Engineer: The target is the Spermatogenesis-associated protein 20-like TRX domain-containing protein, from Bacteria.

Target sequence: MKIPNQLADSRSPYLLQHADNPVDWKTWSEPAFDEARDLDVPIFLSIGYSTCHWCHVMAHESFENEKIAAEMNDRFVNIKVDLEERPDVDRIYMAYVQSLTGSGGWPMSVWLTPDRKPFYGGTYFPLTTVAGG

Starting minibinder: QLGIALERVEEIFKNSPNAMRSLLFFMSVNPDHDSARRFLRLFPSSVLRRMYKAATELGYENVRKIVEEVLKEQQ

Folding the sequences together gives this model.
Amino acid sequence: MKIPNQLADSRSPYLLQHADNPVDWKTWSEPAFDEARDLDVPIFLSIGYSTCHWCHVMAHESFENEKIAAEMNDRFVNIKVDLEERPDVDRIYMAYVQSLTGSGGWPMSVWLTPDRKPFYGGTYFPLTTVAGG
Amino acid sequence: QLGIALERVEEIFKNSPNAMRSLLFFMSVNPDHDSARRFLRLFPSSVLRRMYKAATELGYENVRKIVEEVLKEQQ
């Protein structure tokens, strides 16, 4: 039986919509950064908002997939951010993604060190365990 | 500009080997190989050689081939 992730305690409509994902989403918080540091794993940062069509499409394709979620939970501390709650966080990492890829938008996915330094990122990133599939 | 300091990828992968492993996992399950090649071309050959070895050990054959292609372009 799967308990809802940490987002279930949020007041954000966007974050609440993802509280049932098998990905163990955490909020943008010092305990989450400390966990990433203690486990020596990167942070996977996903940023979106409640009316973002492609944010919900990506969640259905990727974050609701049990196999993908299990691998993400093993390899990352996974943090989800509502850009309407944290426009400061969105602005910082959007600038990085734009410099890296030449474009921006949502959903945004950014790979961070435990000290929040970005080392990869982009927008719409569907994930699958079956290549081509 | 960014509100946080950028760090060279060599330093990131040296200080956090799991950062490299997580990126290789992502590339192994993402079908957009053209984007992967463009990103990998930003790395020096020393980093690419470490990624090649790690992708081999992890069994990510699709990623290993892409890294190998980029390495050959740099020689």

All structures and outcomes here come from computed predictions, not from measurements.

What does the binder mutation I4L do?

Analyst: Predicted binding is about the same, so the starting design remains the parent, the design each step builds on. I4 rests against target Y93 and R116. The variant cannot be placed reliably, so leucine's contacts are unknown.

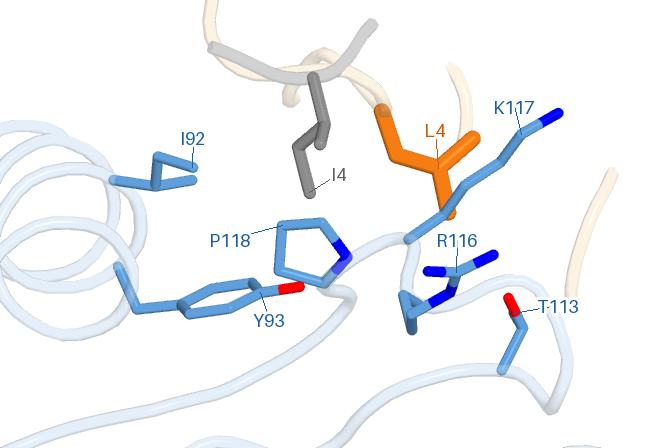
I4L overlaid on the parent's pose near target Y93 and R116, with the old side chain gray, the new one orange and target residues blue. Each close-up shows one of several predicted models, with close polar atoms joined by dashes; the text counts only contacts that most of the models share.

Engineer: How about L6E/E7P in the first helix?

Analyst: Predicted affinity hardly moves, and the parent stays. E6 keeps leucine's contact with target Y96 but not P118, and proline gives up E7's salt bridge to target K117. That suggests the salt bridge contributes little.

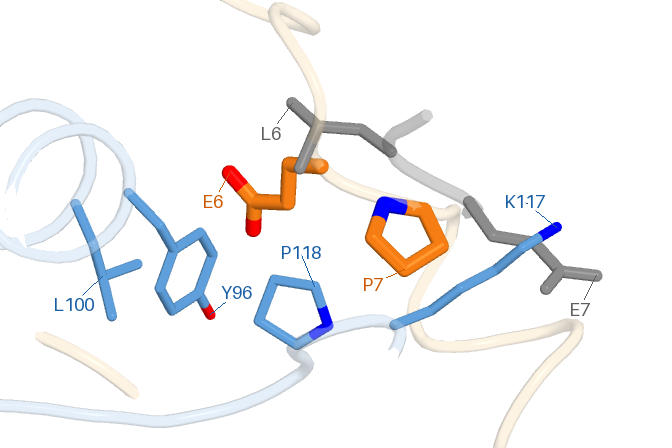
L6E/E7P beside target Y96, K117 and P118.

Engineer: And L23M/V29N in the second helix?

Analyst: The modelled interaction is essentially unchanged, so neither is kept. In the parent, L23 meets target Y120, and V29 meets target L127 and T128. The variant's placement is too uncertain to show what replaces those contacts.

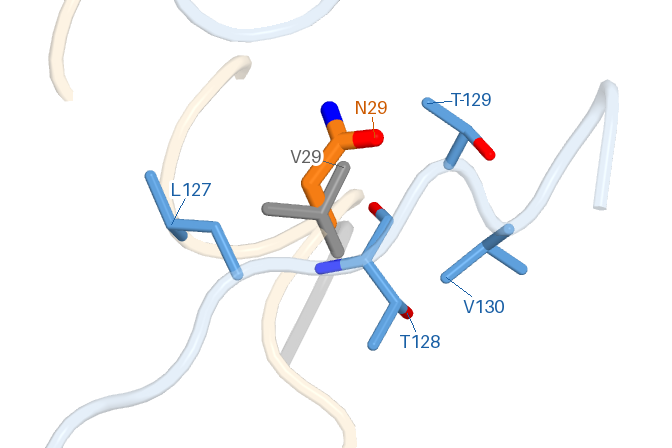
V29N near target L127, T128, T129 and V130.

Engineer: What comes of L2F/I4K?

Analyst: Predicted binding stays level, and the parent stands. The binder shifts, neither new side chain finds a stable partner, and the first helix loses contacts with target Y93, Y96, R116 and K117. These appear dispensable in this design.

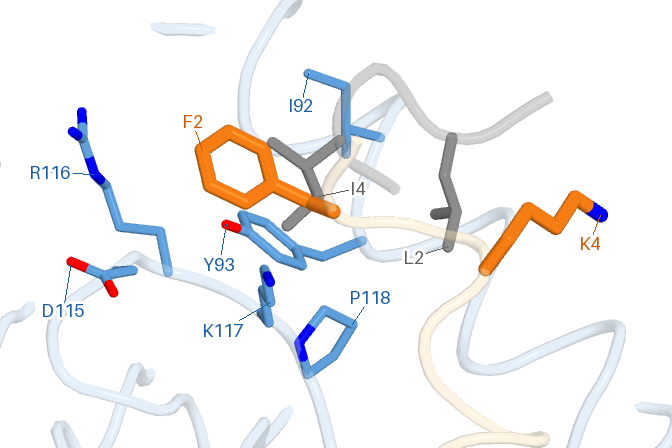
L2F/I4K near target I92, Y93 and R116, with the old binder overlaid on the new pose.

Engineer: What about F26M/F39Y?

Analyst: Predicted binding is stronger, and this becomes the parent. In the second helix, flexible M26 retains phenylalanine's contacts with target W111 and L127 while also reaching target F44 and F76. In the third, Y39 still lies against target L100 and Y120 and adds a hydrogen bond to the backbone of target F119. Either a better hydrophobic fit or the new hydroxyl could be responsible.

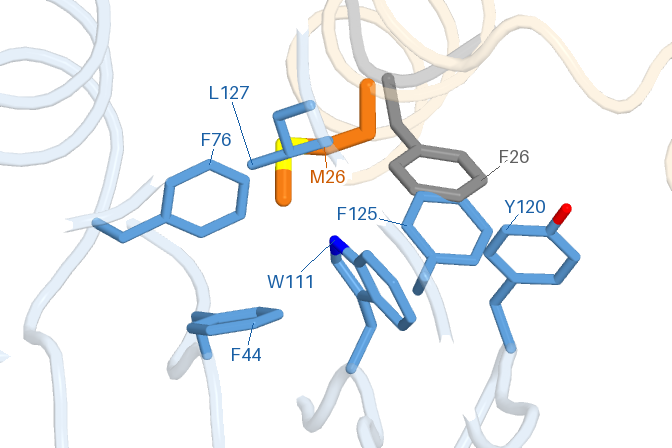
F26M among target F44, F76, W111 and L127.

Engineer: From there, what does V29I/Y39F do?

Analyst: Predicted affinity decreases, so the pair is dropped. The parent's V29 touches target I68 and L127 and makes a backbone hydrogen bond with target T128, but the variant has no dependable placement for comparison. Removing the Y39 hydroxyl is a plausible cost, though this step doesn't isolate it.

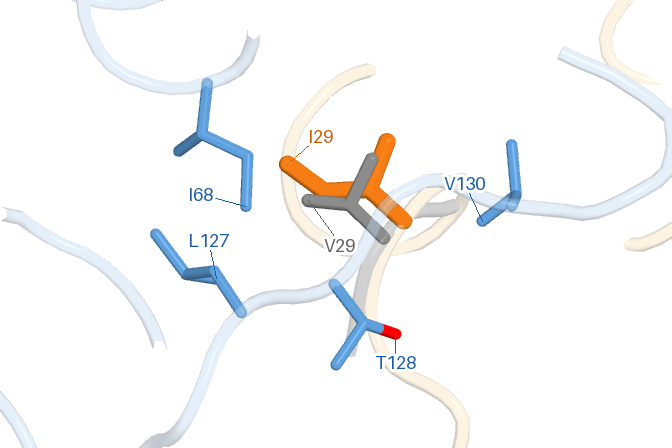
V29I near target I68, L127 and T128.

Engineer: And V29I/P31K?

Analyst: There is no appreciable change in predicted binding, and neither is adopted. I29 keeps its hold on target L127 and T128. In the binder's loop, P31 only grazed the target, whereas K31 lies along target P126, L127 and T128 and forms a backbone hydrogen bond with P126. Contacts with target I68 and F44 disappear, perhaps offsetting that gain.

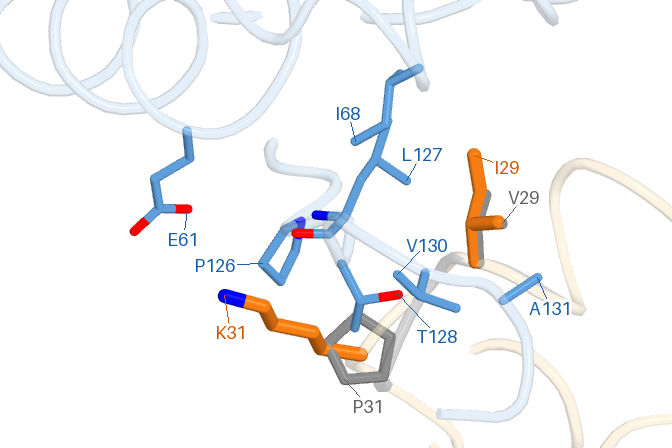
V29I/P31K beside target I68, P126, L127 and T128.

Engineer: What happens with S22G/P31K?

Analyst: The modelled interaction gets much stronger, and both carry forward. K31 again makes its backbone bond to target P126, using an amide hydrogen that proline lacks, and binder D32 now meets P126 too. G22 merely brushes target F76, giving up serine's contact with target P42 and its bond to the backbone of target R75. Removing that side chain may let the helix settle better, but neither mutation is tested alone.

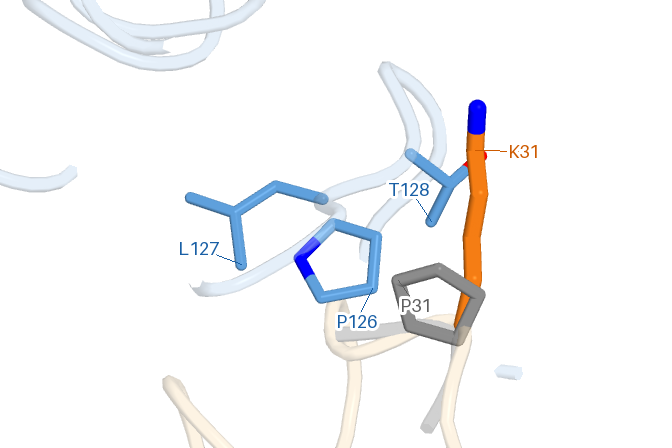
P31K alongside target P126, L127 and T128.

Engineer: What does V29I do by itself on this parent?

Analyst: It is predicted to boost binding, and it is kept. Like valine, isoleucine touches target L127 and bonds to the backbone of target T128. Its contacts are no broader, so they don't readily explain the gain, although an unfavorable approach between binder R8 and target K117, both positive, disappears. The earlier pairs containing V29I brought no gain, so its surroundings may matter.

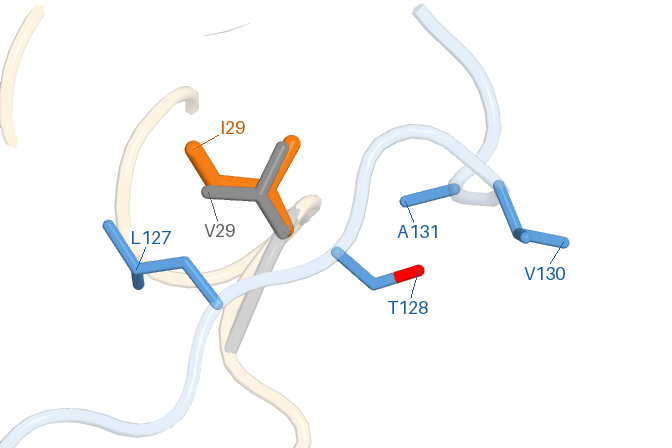
V29I near target L127, T128 and A131.

Engineer: How does E7D/K31I fare?

Analyst: Predicted binding is weaker, so the parent stays. Binder position 7 has no lasting contact either way. I31 still touches target P126 and T128 but loses target L127 and the backbone bond, and binder D32 leaves P126. A beta-branched residue may suit this loop's shape poorly.

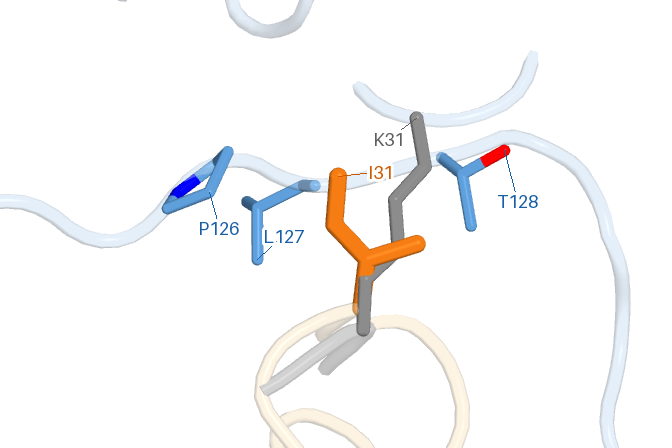
K31I beside target P126, L127 and T128.

Engineer: And K31R?

Analyst: Predicted affinity holds steady, and lysine remains. Arginine reproduces the backbone bond and the contacts along target P126 to T128. Both side chains are long, flexible and positive, which may make them interchangeable here.

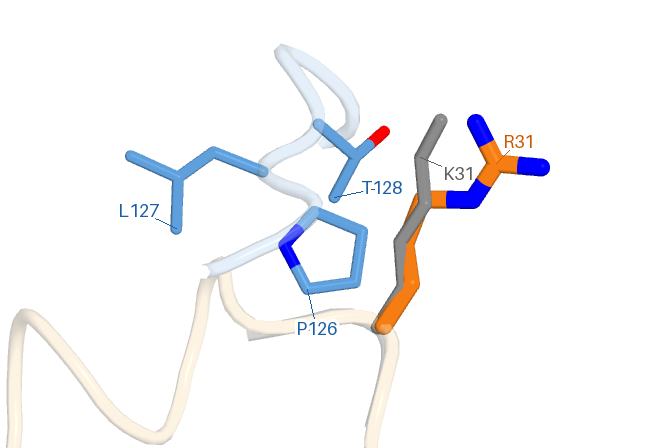
K31R beside target P126, L127 and T128.

Engineer: What about A5I/K65E?

Analyst: Predicted affinity increases, giving a new parent. A5 had no regular partner, while the larger I5 reaches target Y96, and binder L2 and L42 both gain contact with target L100. Position 65, in the binder's fifth helix, has no persistent target contact before or after. Better hydrophobic coverage is the likelier explanation, though the charge reversal could contribute.

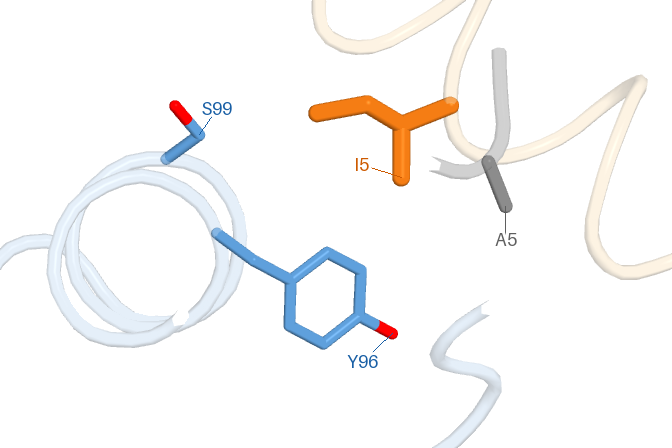
A5I near target Y96 and S99, with the old binder overlaid on the new pose.

Engineer: What does I5W/K31Y/Y39F do?

Analyst: The modelled interaction gets much weaker, and the set is discarded. The binder shifts, with W5 hydrogen bonding to target Y96 and reaching target L100. However, Y31 moves over to target V130 and A131, abandoning the bond to target P126, and F39 cannot make tyrosine's bond to target F119. Those losses may outweigh anything tryptophan adds.

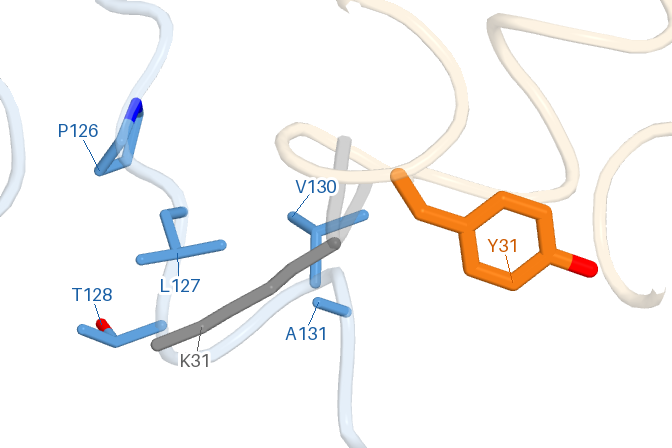
K31Y with target P126, L127, T128, V130 and A131.

Engineer: How about M27L/D32A?

Analyst: This pair is predicted to diminish binding sharply, so the parent stands. L27 preserves methionine's contact with target Y120 and adds target F125. A32 only skims target P126, where aspartate sat snugly, and binder F25 loses target F76. Aspartate may support the binder's loop, but these modest contact changes don't fully explain so large a drop.

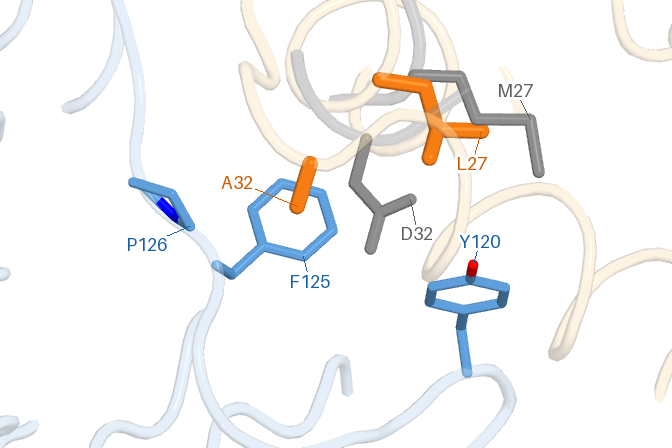
M27L/D32A near target Y120, F125 and P126.

Engineer: And I12F/F25Q/Y39L?

Analyst: Predicted binding is far weaker, and none is kept. In the parent, I12 fits against target T113, K117 and F119, F25 covers target E71, R75 and F76, and Y39 bonds to the target backbone. The variant's placement is unreliable, so crowding at position 12 and the loss of aromatic rings at 25 and 39 are only possible causes.

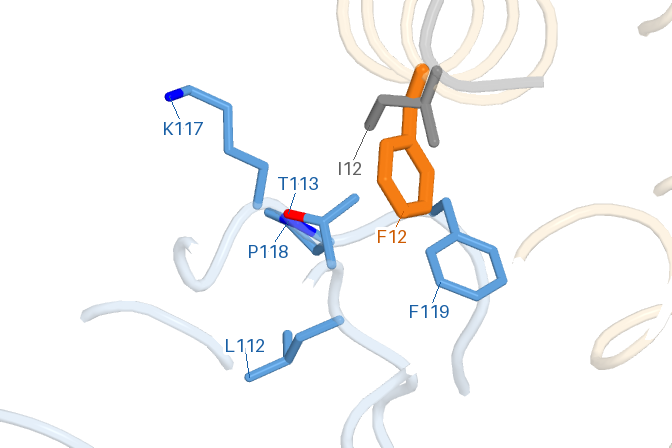
I12F overlaid on the parent's pose near target T113, K117 and F119.

Engineer: What comes of L2F/E61R?

Analyst: Predicted affinity decreases, leaving the parent in place. F2 fails to keep leucine's contact with target L100, and binder L42 loses it too. Neither residue at binder position 61 engages the target consistently. L2F was tolerated alongside I4K, but L2 had not yet reached L100, so there may now be more to lose.

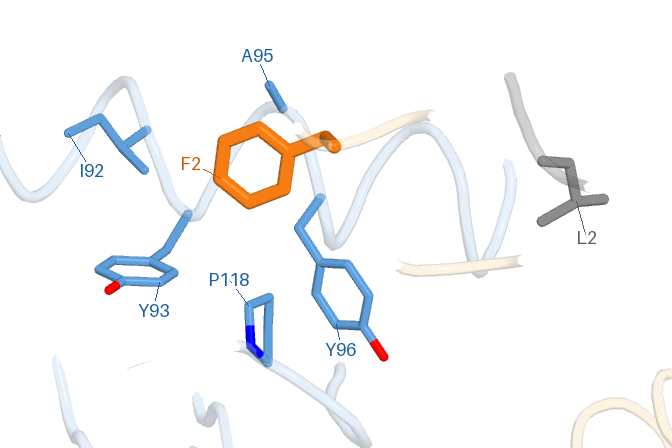
L2F near target I92, A95 and Y96, with the old binder overlaid on the new pose.

Engineer: What does F25R do?

Analyst: It greatly weakens the modelled interaction and is rejected. Arginine forms a salt bridge with target E71, but sits near the positive target R75 and loses the ring's contact with target F76. The binder shifts, and its I29 loses both target L127 and the backbone bond to target T128. Despite its charged residues, this patch seems to prefer a nonpolar ring.

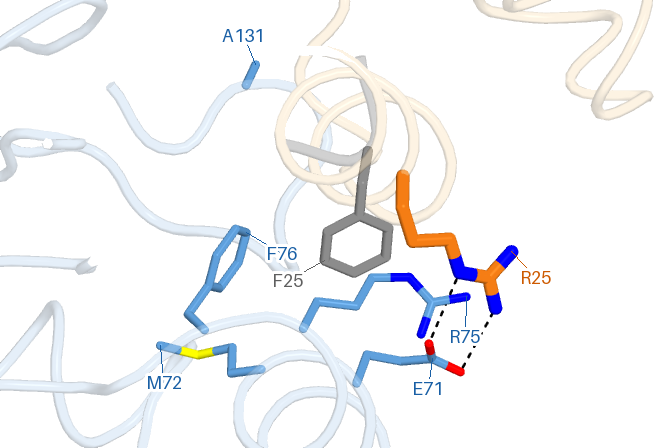
F25R among target E71, R75 and F76.

Engineer: How does Q1N/L23A/S28Q fare?

Analyst: Predicted binding is stronger, and all three join the parent. Small A23 touches target F119 as well as Y120, leucine's partner. S28 barely reached the target, whereas the longer Q28 hydrogen bonds to the backbone of target V130, a residue that binder F25 and I29 now also meet. Binder position 1 remains without a stable partner. A closer fit of the second helix could explain the gain, but no single mutation can be credited.

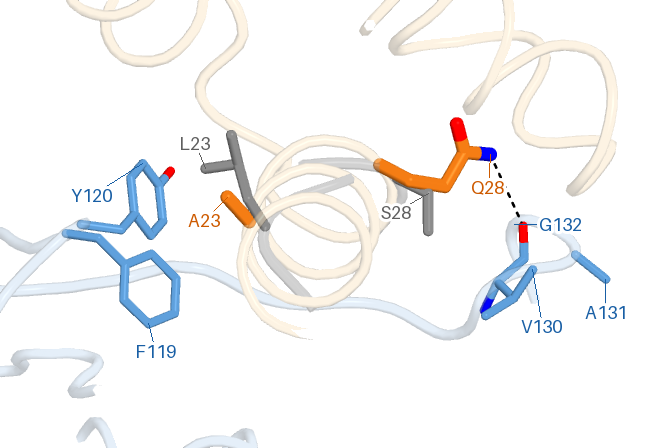
L23A/S28Q near target F119, Y120 and V130.

Engineer: And I5Q/I12V/A23G?

Analyst: The combination is predicted to diminish binding and is not retained. Polar Q5 loses target Y96, the shorter V12 keeps target F119 but loses T113 and K117, and G23 hardly reaches F119. New contacts elsewhere, with target I92, D40 and M72, apparently don't make up for the reduced nonpolar surface.

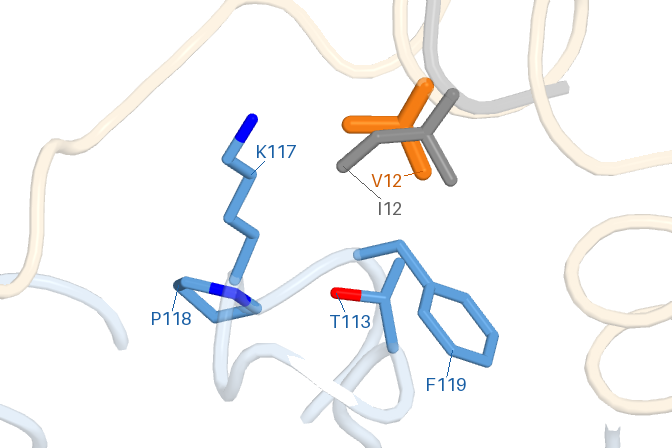
I12V beside target T113, K117 and F119.

Engineer: Which design comes out best overall?

Analyst: The one carrying Q1N/A5I/S22G/L23A/F26M/S28Q/V29I/P31K/F39Y/K65E. Its predicted binding is much stronger than the starting design's, and its interface is modelled with confidence.

Final sequence: NLGIILERVEEIFKNSPNAMRGALFMMQINKDHDSARRYLRLFPSSVLRRMYKAATELGYENVREIVEEVLKEQQ

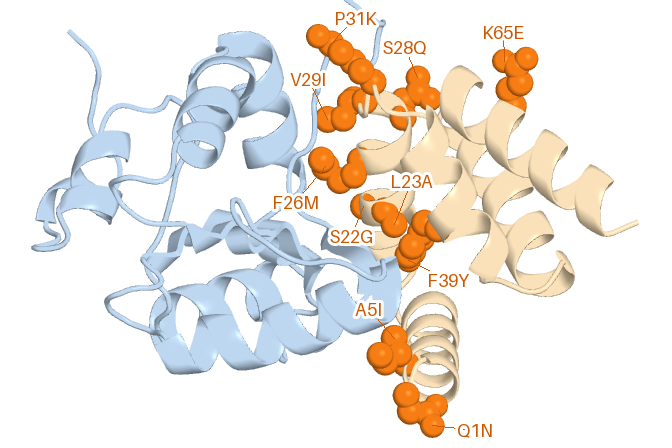
The whole final complex, with the target pale blue, the binder pale orange and side chains that differ from the start as orange spheres.

Engineer: What does this target want from a binder?

Analyst: The predictions favor a largely nonpolar second helix. It places an aromatic F25 across target E71, R75 and F76, and a flexible M26 among target M72, F76, W111, Y120 and L127. Small residues at binder positions 22 and 23 accompany gains, although glycine at 23 belongs to a losing set. Nearby, aliphatic I5 and I12 cover target Y96 and F119 respectively, while binder L2 and L42 cover target L100.

They also favor hydrogen bonds to the target's backbone: from binder Y39 to F119, Q28 to V130, I29 to T128, and lysine or arginine at 31 to P126. The first two need a polar side chain, while the others use the binder's own backbone.

The clearest thing to avoid is arginine at binder position 25, even with its salt bridge. The predictions also lean against isoleucine or tyrosine at 31, removing the hydroxyl at 39, and replacing M27 and D32 together, though those warnings all come from combined mutations.